A binder for this site on the CarD-like/TRCF RNAP-interacting domain-containing protein from Myxococcota faced a mixed chemical surface. Hydrophobic side chains lay among charged and polar ones, spread over helices, strands and loops. The problem was to cover the greasy parts while leaving the nearby polar groups either a suitable partner or access to water.

The target sequence was: MSFSVGDKAVHPAHGVAEITQIEERLIGSDKIDFYILRLVNGKAGTIRVATNAVERVGLRQVMSRRAAKTVLDELKKDEMAVTSQPWNRRYREYTEMLKSGSPIKVAKVLRDLSKVRAEKGELSYGEKKLMEQARQLLITEMALARRVREETIERDIDKILN

The starting design, a helical minibinder of 71 residues, was: MKKKTIKELKKELKKLIKEFEDDIFVSDYLKKTYEAVKNGDEKEAFASLIILFGSGAFEPALKMIEKIKNQ

Computed backbone of the complex, before any changes:
């Protein structure tokens, strides 16, 4: 998969970014091409993704409007995606789901942790961190996909999750 | 990969893993790099370090790549 300058792309850790440049660097004796990404979610900073590491990183195109509806439908389901009991195993599974680049899997993480919070009243530090990361990733991308403000997506998600 | 390089990189990676422990993306790829270095797998270590160029660990990742390339 390849991108062009001006394209929007989604990074699994950082969310939506714009490709501003394709830059060649000499690293040792290797010439490596990098996409230069600028985050669109208000965070300052520049990210480099090697053009041959797109799939390993999980860099992808912004979801379609139809896919955004499917994500909302997934949030509405009354089920748990991860049922492992030990936190270390659940953390590993959720982390892998977030890194997959799949908006459906990100939605499952957000849904699971929202249900845990509703049952326990308060999430642990690690649970809270994963939930907020999943939430932010969805809000940013879905706002772009639906061409609405992030506040609109945030409200829609909150109405679904409570 | 030379024994000296493995030893130096493992020491540096342990420090970085602790430094970035709150960043699930960065710490995960630092741990993958650690395992690759431990096994002497230059190709996998390079690939994992390159991924960190999209993170706050860019500068230490670049320095470690340079150590691997210049051994």
């Amino acid at each position: 998969m390849s991108f062009s300058v001006g394209d929007k792309a989604v990074h699994p850790a950082h969310g939506v970014a714009e490709i501003t440049q394709i830059e060649e660097r000499l690293i040792g004796s290797d010439k490596i091409d990098f996409y230069i990404l600028r985050l669109v979610n208000g965070k300052a900073g520049t990210i480099r993704v090697a053009t041959n590491a797109v799939e390993r990183v999980g860099l992808r195109q912004v979801m379609s409007r139809r896919a955004a509806k499917t994500v909302l439908d997934e949030l509405k389901k009354d089920e748990m995606a991860v049922t492992s009991q030990p936190w270390n195993r659940r953390y590993r599974e959720y982390t892998e789901m977030l890194k997959s680049g799949s908006p459906i899997k990100v939605a499952k993480v957000l849904r699971d942790l929202s249900k845990v919070r509703a049952e326990k009243g308060e999430l642990s530090y690690g649970e809270k961190k994963l939930m907020e990361q999943a939430r932010q990733l969805l809000i940013t991308e879905m706002a772009l996909a639906r061409r609405v403000r992030e506040e609109t997506i945030e409200r829609d998600i909150d109405k679904i999750l409570n | 990969m030379k024994k000296k390089t493995i030893k130096e990189l493992k020491k540096e990676l342990k420090k970085l893993i602790k430094e970035f422990e709150d960043d699930i993306f960065v710490s995960d790829y630092l741990k993958k790099t650690y395992e690759a270095v431990k096994n002497g797998d230059e190709k996998e270590a390079f690939a994992s370090l390159i991924i960190l160029f999209g993170s706050g660990a860019f500068e230490p990742a670049l320095k470690m790549i340079e150590k691997i390339k210049n051994q």

All structures and changes in binding described here were predicted by computation; none was measured. A script chose the replacements, and each variant was built on the best design so far. Replacements always refer to the binder.

At the start, helix 2 of the binder set I24 against target Y91, T95 and Q133, and F25 against target H11 and A13. Helix 3 spread F46, I50, I51 and F53 over target I27, I32, F34, R56 and V57, while the backbone of binder F53 and G54 hydrogen-bonded to that of target R48. Binder D28, E44 and K69 formed salt bridges with target K99, R56 and D30, respectively.

The first variant, D22N+I24M, was predicted to weaken binding. In the loop before helix 2, binder D22 had made a hydrogen bond to target K129 involving the backbone, and asparagine kept no lasting contact. Methionine at position 24 retained target T95 but let go of Y91 and Q133. Either loss could have been responsible, and the starting design was kept.

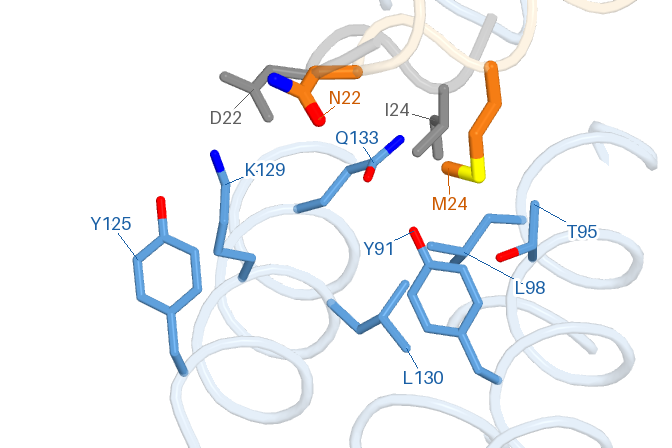
D22N+I24M is shown near target Y91, T95, K129 and Q133, with old side chains in gray, new ones in orange and target residues in blue. Each close-up shows one of several predicted models, with close polar atoms joined by dashes; only those that persist from model to model count as bonds in the text.

S27R underperformed the starting design in silico. The serine, in helix 2, had no stable partner on the target. Arginine only grazed target Y91, and binder I24 lost its own contact with that ring, which suggested a poor trade in this setting. The replacement was not carried forward.

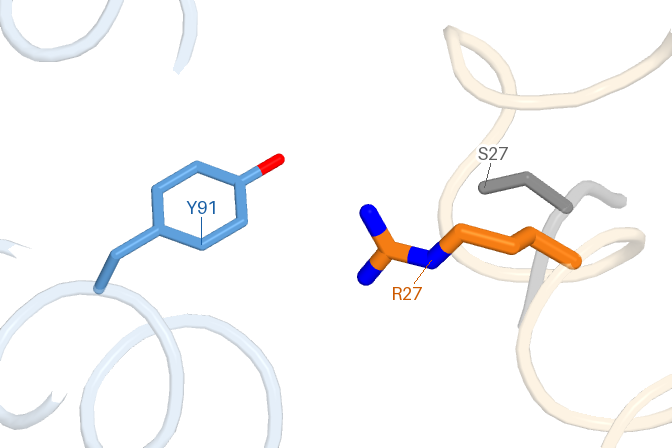
S27R is shown beside target Y91.

With I24W, computed binding went up sharply. Where isoleucine had met target Y91, T95 and Q133, tryptophan gave up Y91 but reached P12, A13, L98 and K99 as well, and added a hydrogen bond to Q133. The broad indole probably suited this spot because it could span a target loop and the adjoining helices while offering its NH to a polar neighbor. This variant became the best design so far.

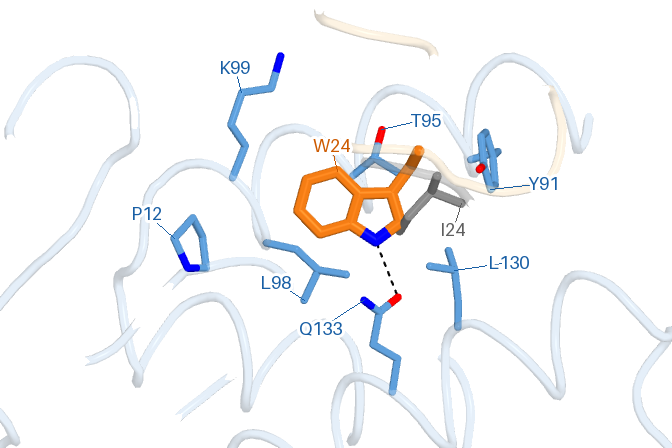
I24W is shown among target P12, Y91, T95, L98, K99, L130 and Q133.

Predicted binding was much weaker after I51E. The isoleucine in helix 3 had rested against target R56 and V57. Glutamate stayed against V57 and formed a salt bridge with R56, while binder W24 lost its close fit against target Q133. The new ion pair apparently could not repay the cost of putting a carboxylate where a hydrophobic side chain had been sheltered, and I51 stayed.

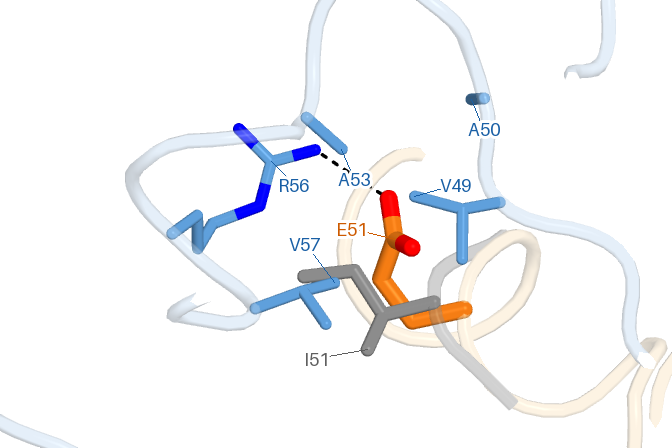
I51E is shown with target A50, A53, R56 and V57.

F46L+I50L+K69E lowered computed binding and was dropped. In helix 3, leucine at position 46 lost the phenylalanine's contact with target I32, although leucine at position 50 touched I32 in addition to target F34. In helix 4, K69E turned a salt bridge with target D30 into a meeting of two negative charges. Both the missing ring and the repulsion were plausible costs, but this variant could not separate them.

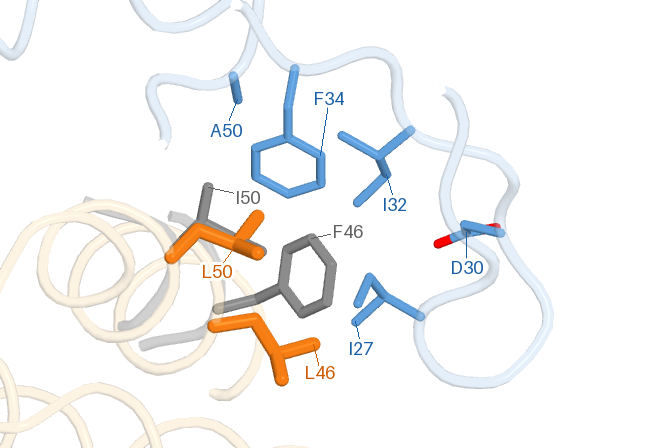
F46L and I50L are shown near target I27, D30, I32 and F34.

F46I, made alone, was also predicted to weaken binding. Like leucine, isoleucine failed to hold target I32, and a contact gained between binder K69 and target G28 did not make up for it. Being hydrophobic seemed insufficient at position 46, where the longer reach of the ring probably mattered. The phenylalanine was retained.

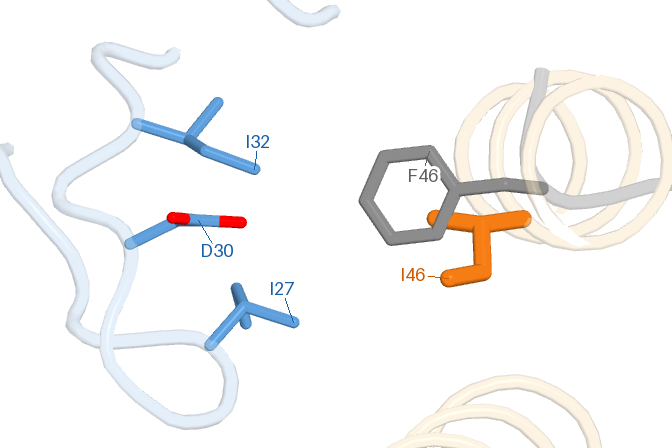
F46I is shown with target I27, D30 and I32.

F25Q+K32E underperformed by a wide margin in silico and was discarded. Binder F25 had lain against target H11 and A13; glutamine kept only A13, which the neighboring W24 now lost. Farther along helix 2, K32E exchanged a like-charge approach to target K99 for a salt bridge with target R56. Since that exchange looked favorable, the loss of the aromatic ring was the likelier cause, though it was not tested alone.

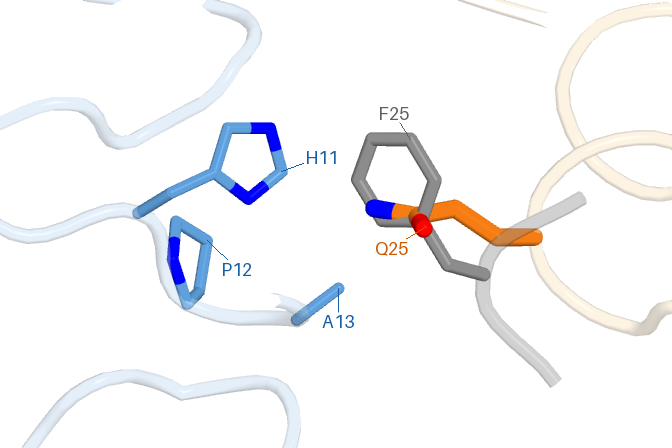
F25Q is shown next to target H11, P12 and A13.

Computed binding went down with D22K+D28N+F58Y. Lysine at position 22 lost the hydrogen bond to target K129. Asparagine at position 28 removed a negative charge near target E96, but also the salt bridge to target K99. In helix 4, the new tyrosine hydrogen-bonded to target R25, which phenylalanine had only brushed. Meanwhile binder W24 lost target T95, L98 and its hydrogen bond to Q133. The losses seemed to outweigh the gain, so the design carrying only I24W remained in place.

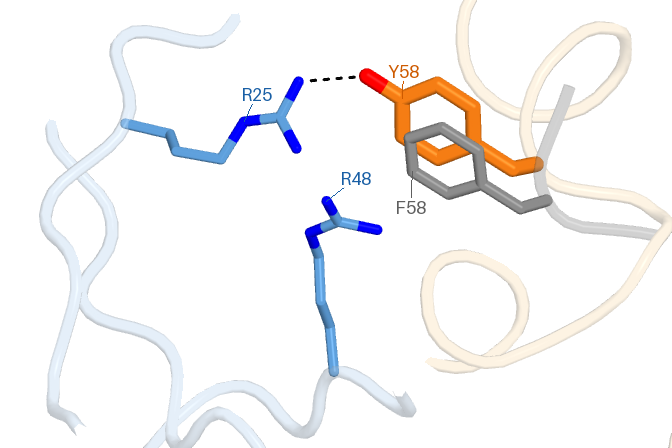
F58Y is shown with target R25 and R48.

D28Y+F53Y was predicted to strengthen binding. Tyrosine at position 28 gave up the salt bridge to target K99 but still lay against that side chain, and it hydrogen-bonded to target E96, whose charge the aspartate had shared. Tyrosine at position 53 preserved the ring's contacts with target I27 and F34 and added a hydrogen bond to target R25. Binder F25, F46 and I50 also widened their contacts, although G54 lost a hydrogen bond to target H14. A ring tipped with a hydroxyl plausibly suited both spots, where nonpolar surface bordered a charge, but the share due to each was unknown. Both joined W24 in the best design so far.

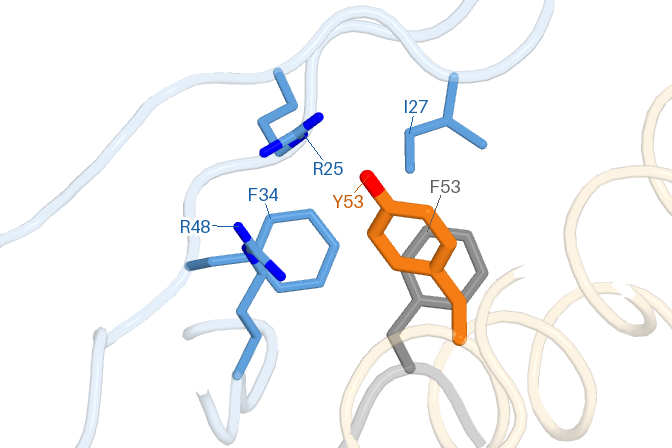
F53Y is shown among target R25, I27, F34 and R48.

For I50M+G54E, predicted binding was far weaker. The binder could no longer be placed reliably on the target, so there were no new contacts to interpret. Beforehand, binder I50 had covered target I27, I32 and F34, and G54 had paired its backbone with that of target R48. So close an approach to a strand may have left no room for glutamate, though methionine could also have contributed. Neither was kept.

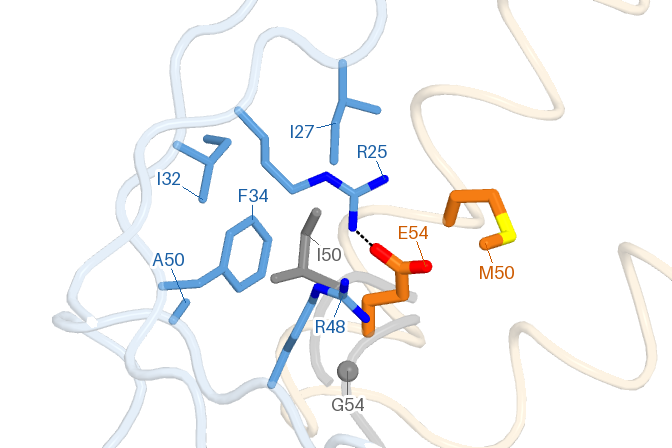
I50M+G54E is shown with target I27, I32, F34, R48 and A50.

F58E left computed binding essentially unchanged. The phenylalanine had no persistent contact in this design, whereas glutamate formed a salt bridge with target R48. An ion pair exposed to water often gains little over the separately hydrated charges, which may have been the case here. The variant was not adopted.

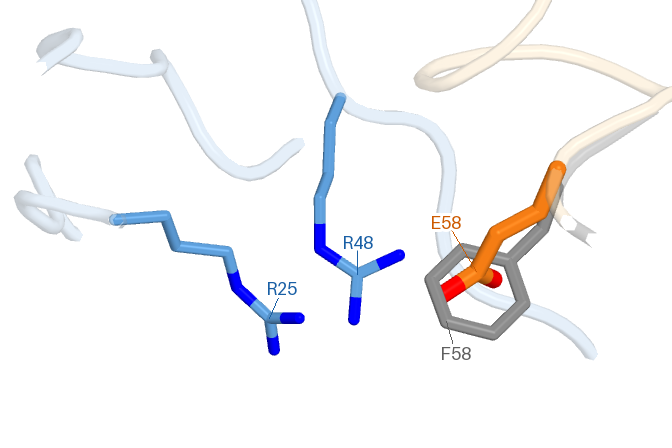
F58E is shown near target R25 and R48.

Y28L+G54M+I65R brought a steep fall in computed binding and was rejected. No dependable bound arrangement emerged. The replacements removed the hydroxyl that had bonded to target E96, added a side chain where glycine had approached target R48, and put a charge where binder I65, in helix 4, had touched target I27. Crowding at position 54 was again a reasonable suspicion, but any of the three could have done harm.

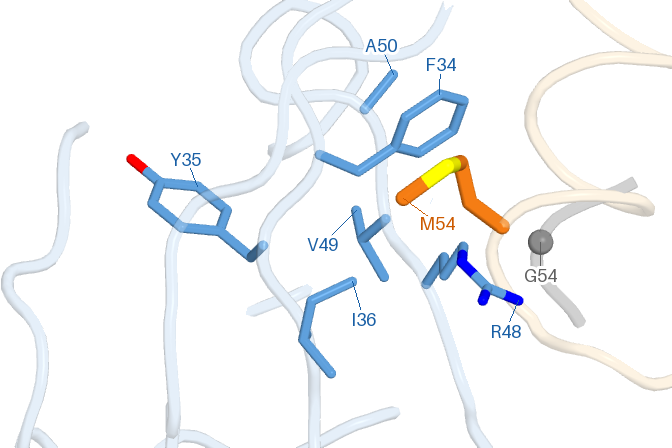
G54M is shown with the variant overlaid on the earlier design's pose, near target F34, I36, R48 and A50.

I17L+S27R+F58E outperformed the best design so far in silico, and all three replacements were carried forward. Position 17, in helix 1, had no regular contact with the target before or after. Binder R27 now settled against target Y91, E58 formed its salt bridge with target R48, and D22 gained a contact with target Y125. Arginine may have fitted better than before because W24, unlike the original isoleucine, did not rely on target Y91. Still, S27R alone had lowered predicted binding in the starting design and F58E alone had been neutral, so no single replacement could be credited.

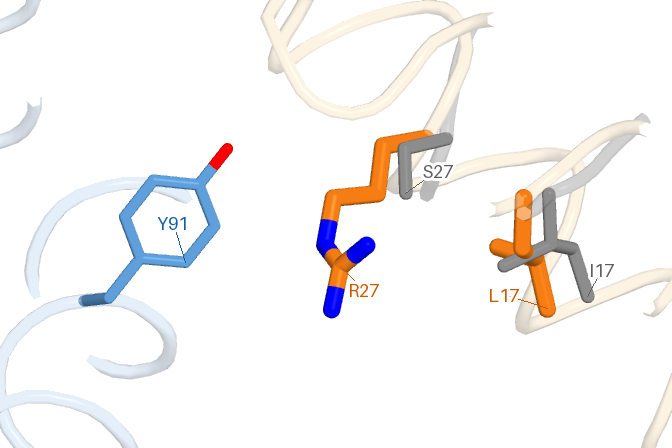
I17L and S27R are shown with target Y91.

R27P+F46E+K69M was predicted to weaken binding severely, and the model gave no trustworthy placement of the binder. Proline removed the arginine that had leaned on target Y91 and may have distorted helix 2. Glutamate put a negative charge where binder F46 had met target D30 and I32, while methionine removed the lysine that had paired with that same D30. Each was a possible cause, and none was retained.

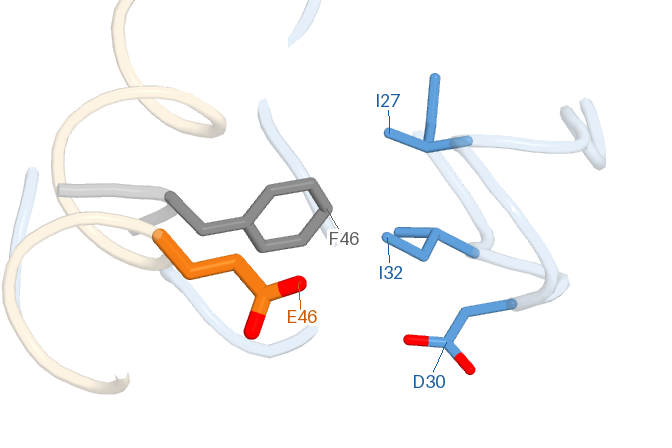
F46E is shown beside target I27, D30 and I32.

Computed binding dropped greatly with W24P+G54A, which was set aside. Binder W24 had touched target P12, A13, T95, L98, K99 and L130 and hydrogen-bonded to Q133. Proline merely skimmed target Y91 and Q133, and binder R27 lost its hold on Y91. Alanine at position 54 met target F34 and R48, but the backbone hydrogen bond to R48 was gone. Losing the indole probably cost much, though the alanine's part could not be separated out.

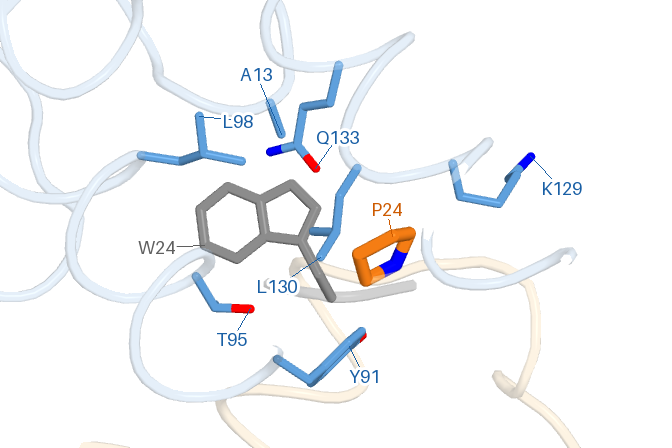
W24P is shown among target A13, Y91, T95, L98, L130 and Q133.

Y29F+K32E+S48T performed about the same in silico as the best design so far, which stayed in place. Removing the hydroxyl at position 29, in helix 2, ended a hydrogen bond to the backbone of target R56, although the ring lay against R56 and K99. Binder K32 had scarcely reached target E96, and glutamate there formed a salt bridge with R56. Threonine in helix 3 made glancing contact with R56 where serine had made none. These changes either offset one another or mattered little.

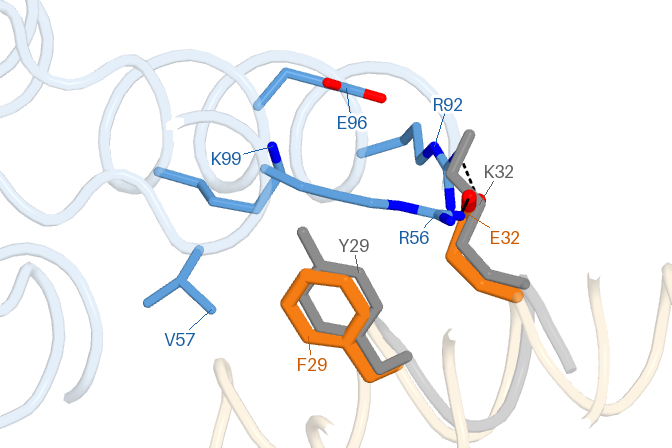
Y29F and K32E are shown with target R56, V57, E96 and K99.

Y29F+S48T likewise made no appreciable difference to predicted binding and was not taken up. Binder F29 kept target K99 without the hydrogen bond, T48 brushed target R56, and I51 exchanged its contact with R56 for one with target A53. Comparison with the preceding variant suggested that the K32E salt bridge had added little. It also pointed further toward F25Q as the cause of the earlier loss with F25Q+K32E.

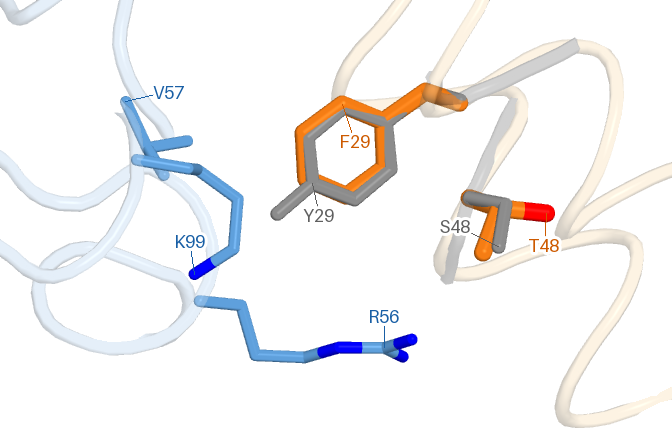
Y29F+S48T is shown near target R56, V57 and K99.

The best design overall was I17L+I24W+S27R+D28Y+F53Y+F58E, with a confidently modelled interface and far stronger predicted binding than the start. Its sequence was: MKKKTIKELKKELKKLLKEFEDDWFVRYYLKKTYEAVKNGDEKEAFASLIILYGSGAEEPALKMIEKIKNQ

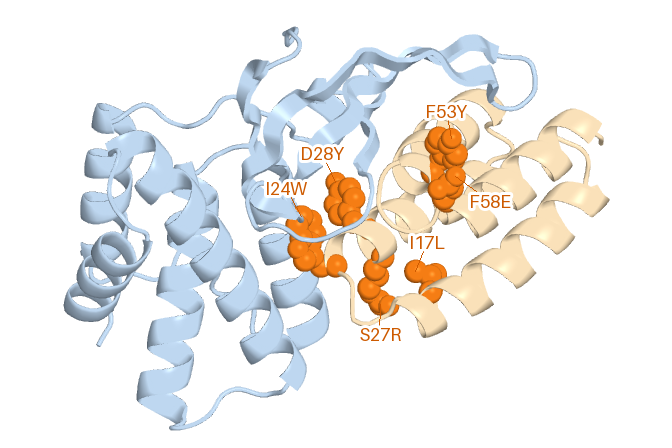
The whole final complex is shown with the target in pale blue, the binder in pale orange and the side chains that differ from the start as orange spheres.

The predictions favored a binder that covered this target's nonpolar patches with large side chains able to hydrogen-bond at their edges. The clearest case was tryptophan at binder position 24, spanning target P12, A13 and the helical surface around L98 while bonding to Q133. Beside it, phenylalanine appeared to suit position 25. Tyrosines at 28 and 53, facing target E96 and R25, were favored as a pair. Over target I27, I32 and F34, the preferred design had a ring at binder position 46 and kept isoleucines at 50 and 65, with K69 opposite target D30. Position 51 favored isoleucine over a charge next to target V57. Glycine looked safest at 54, against the backbone of target R48, although every replacement there came with others.

The predictions disfavored shrinking the aromatic side chains at binder positions 24, 25 and 46, putting carboxylates into hydrophobic contacts or beside target D30, and variants that introduced proline into helix 2 or replaced D22. L17, R27 and E58 were supported only as a group, while Y29F+S48T was tolerated. New salt bridges to target R48 or R56 were not enough by themselves to raise computed binding, and were a poor exchange for an existing hydrophobic contact.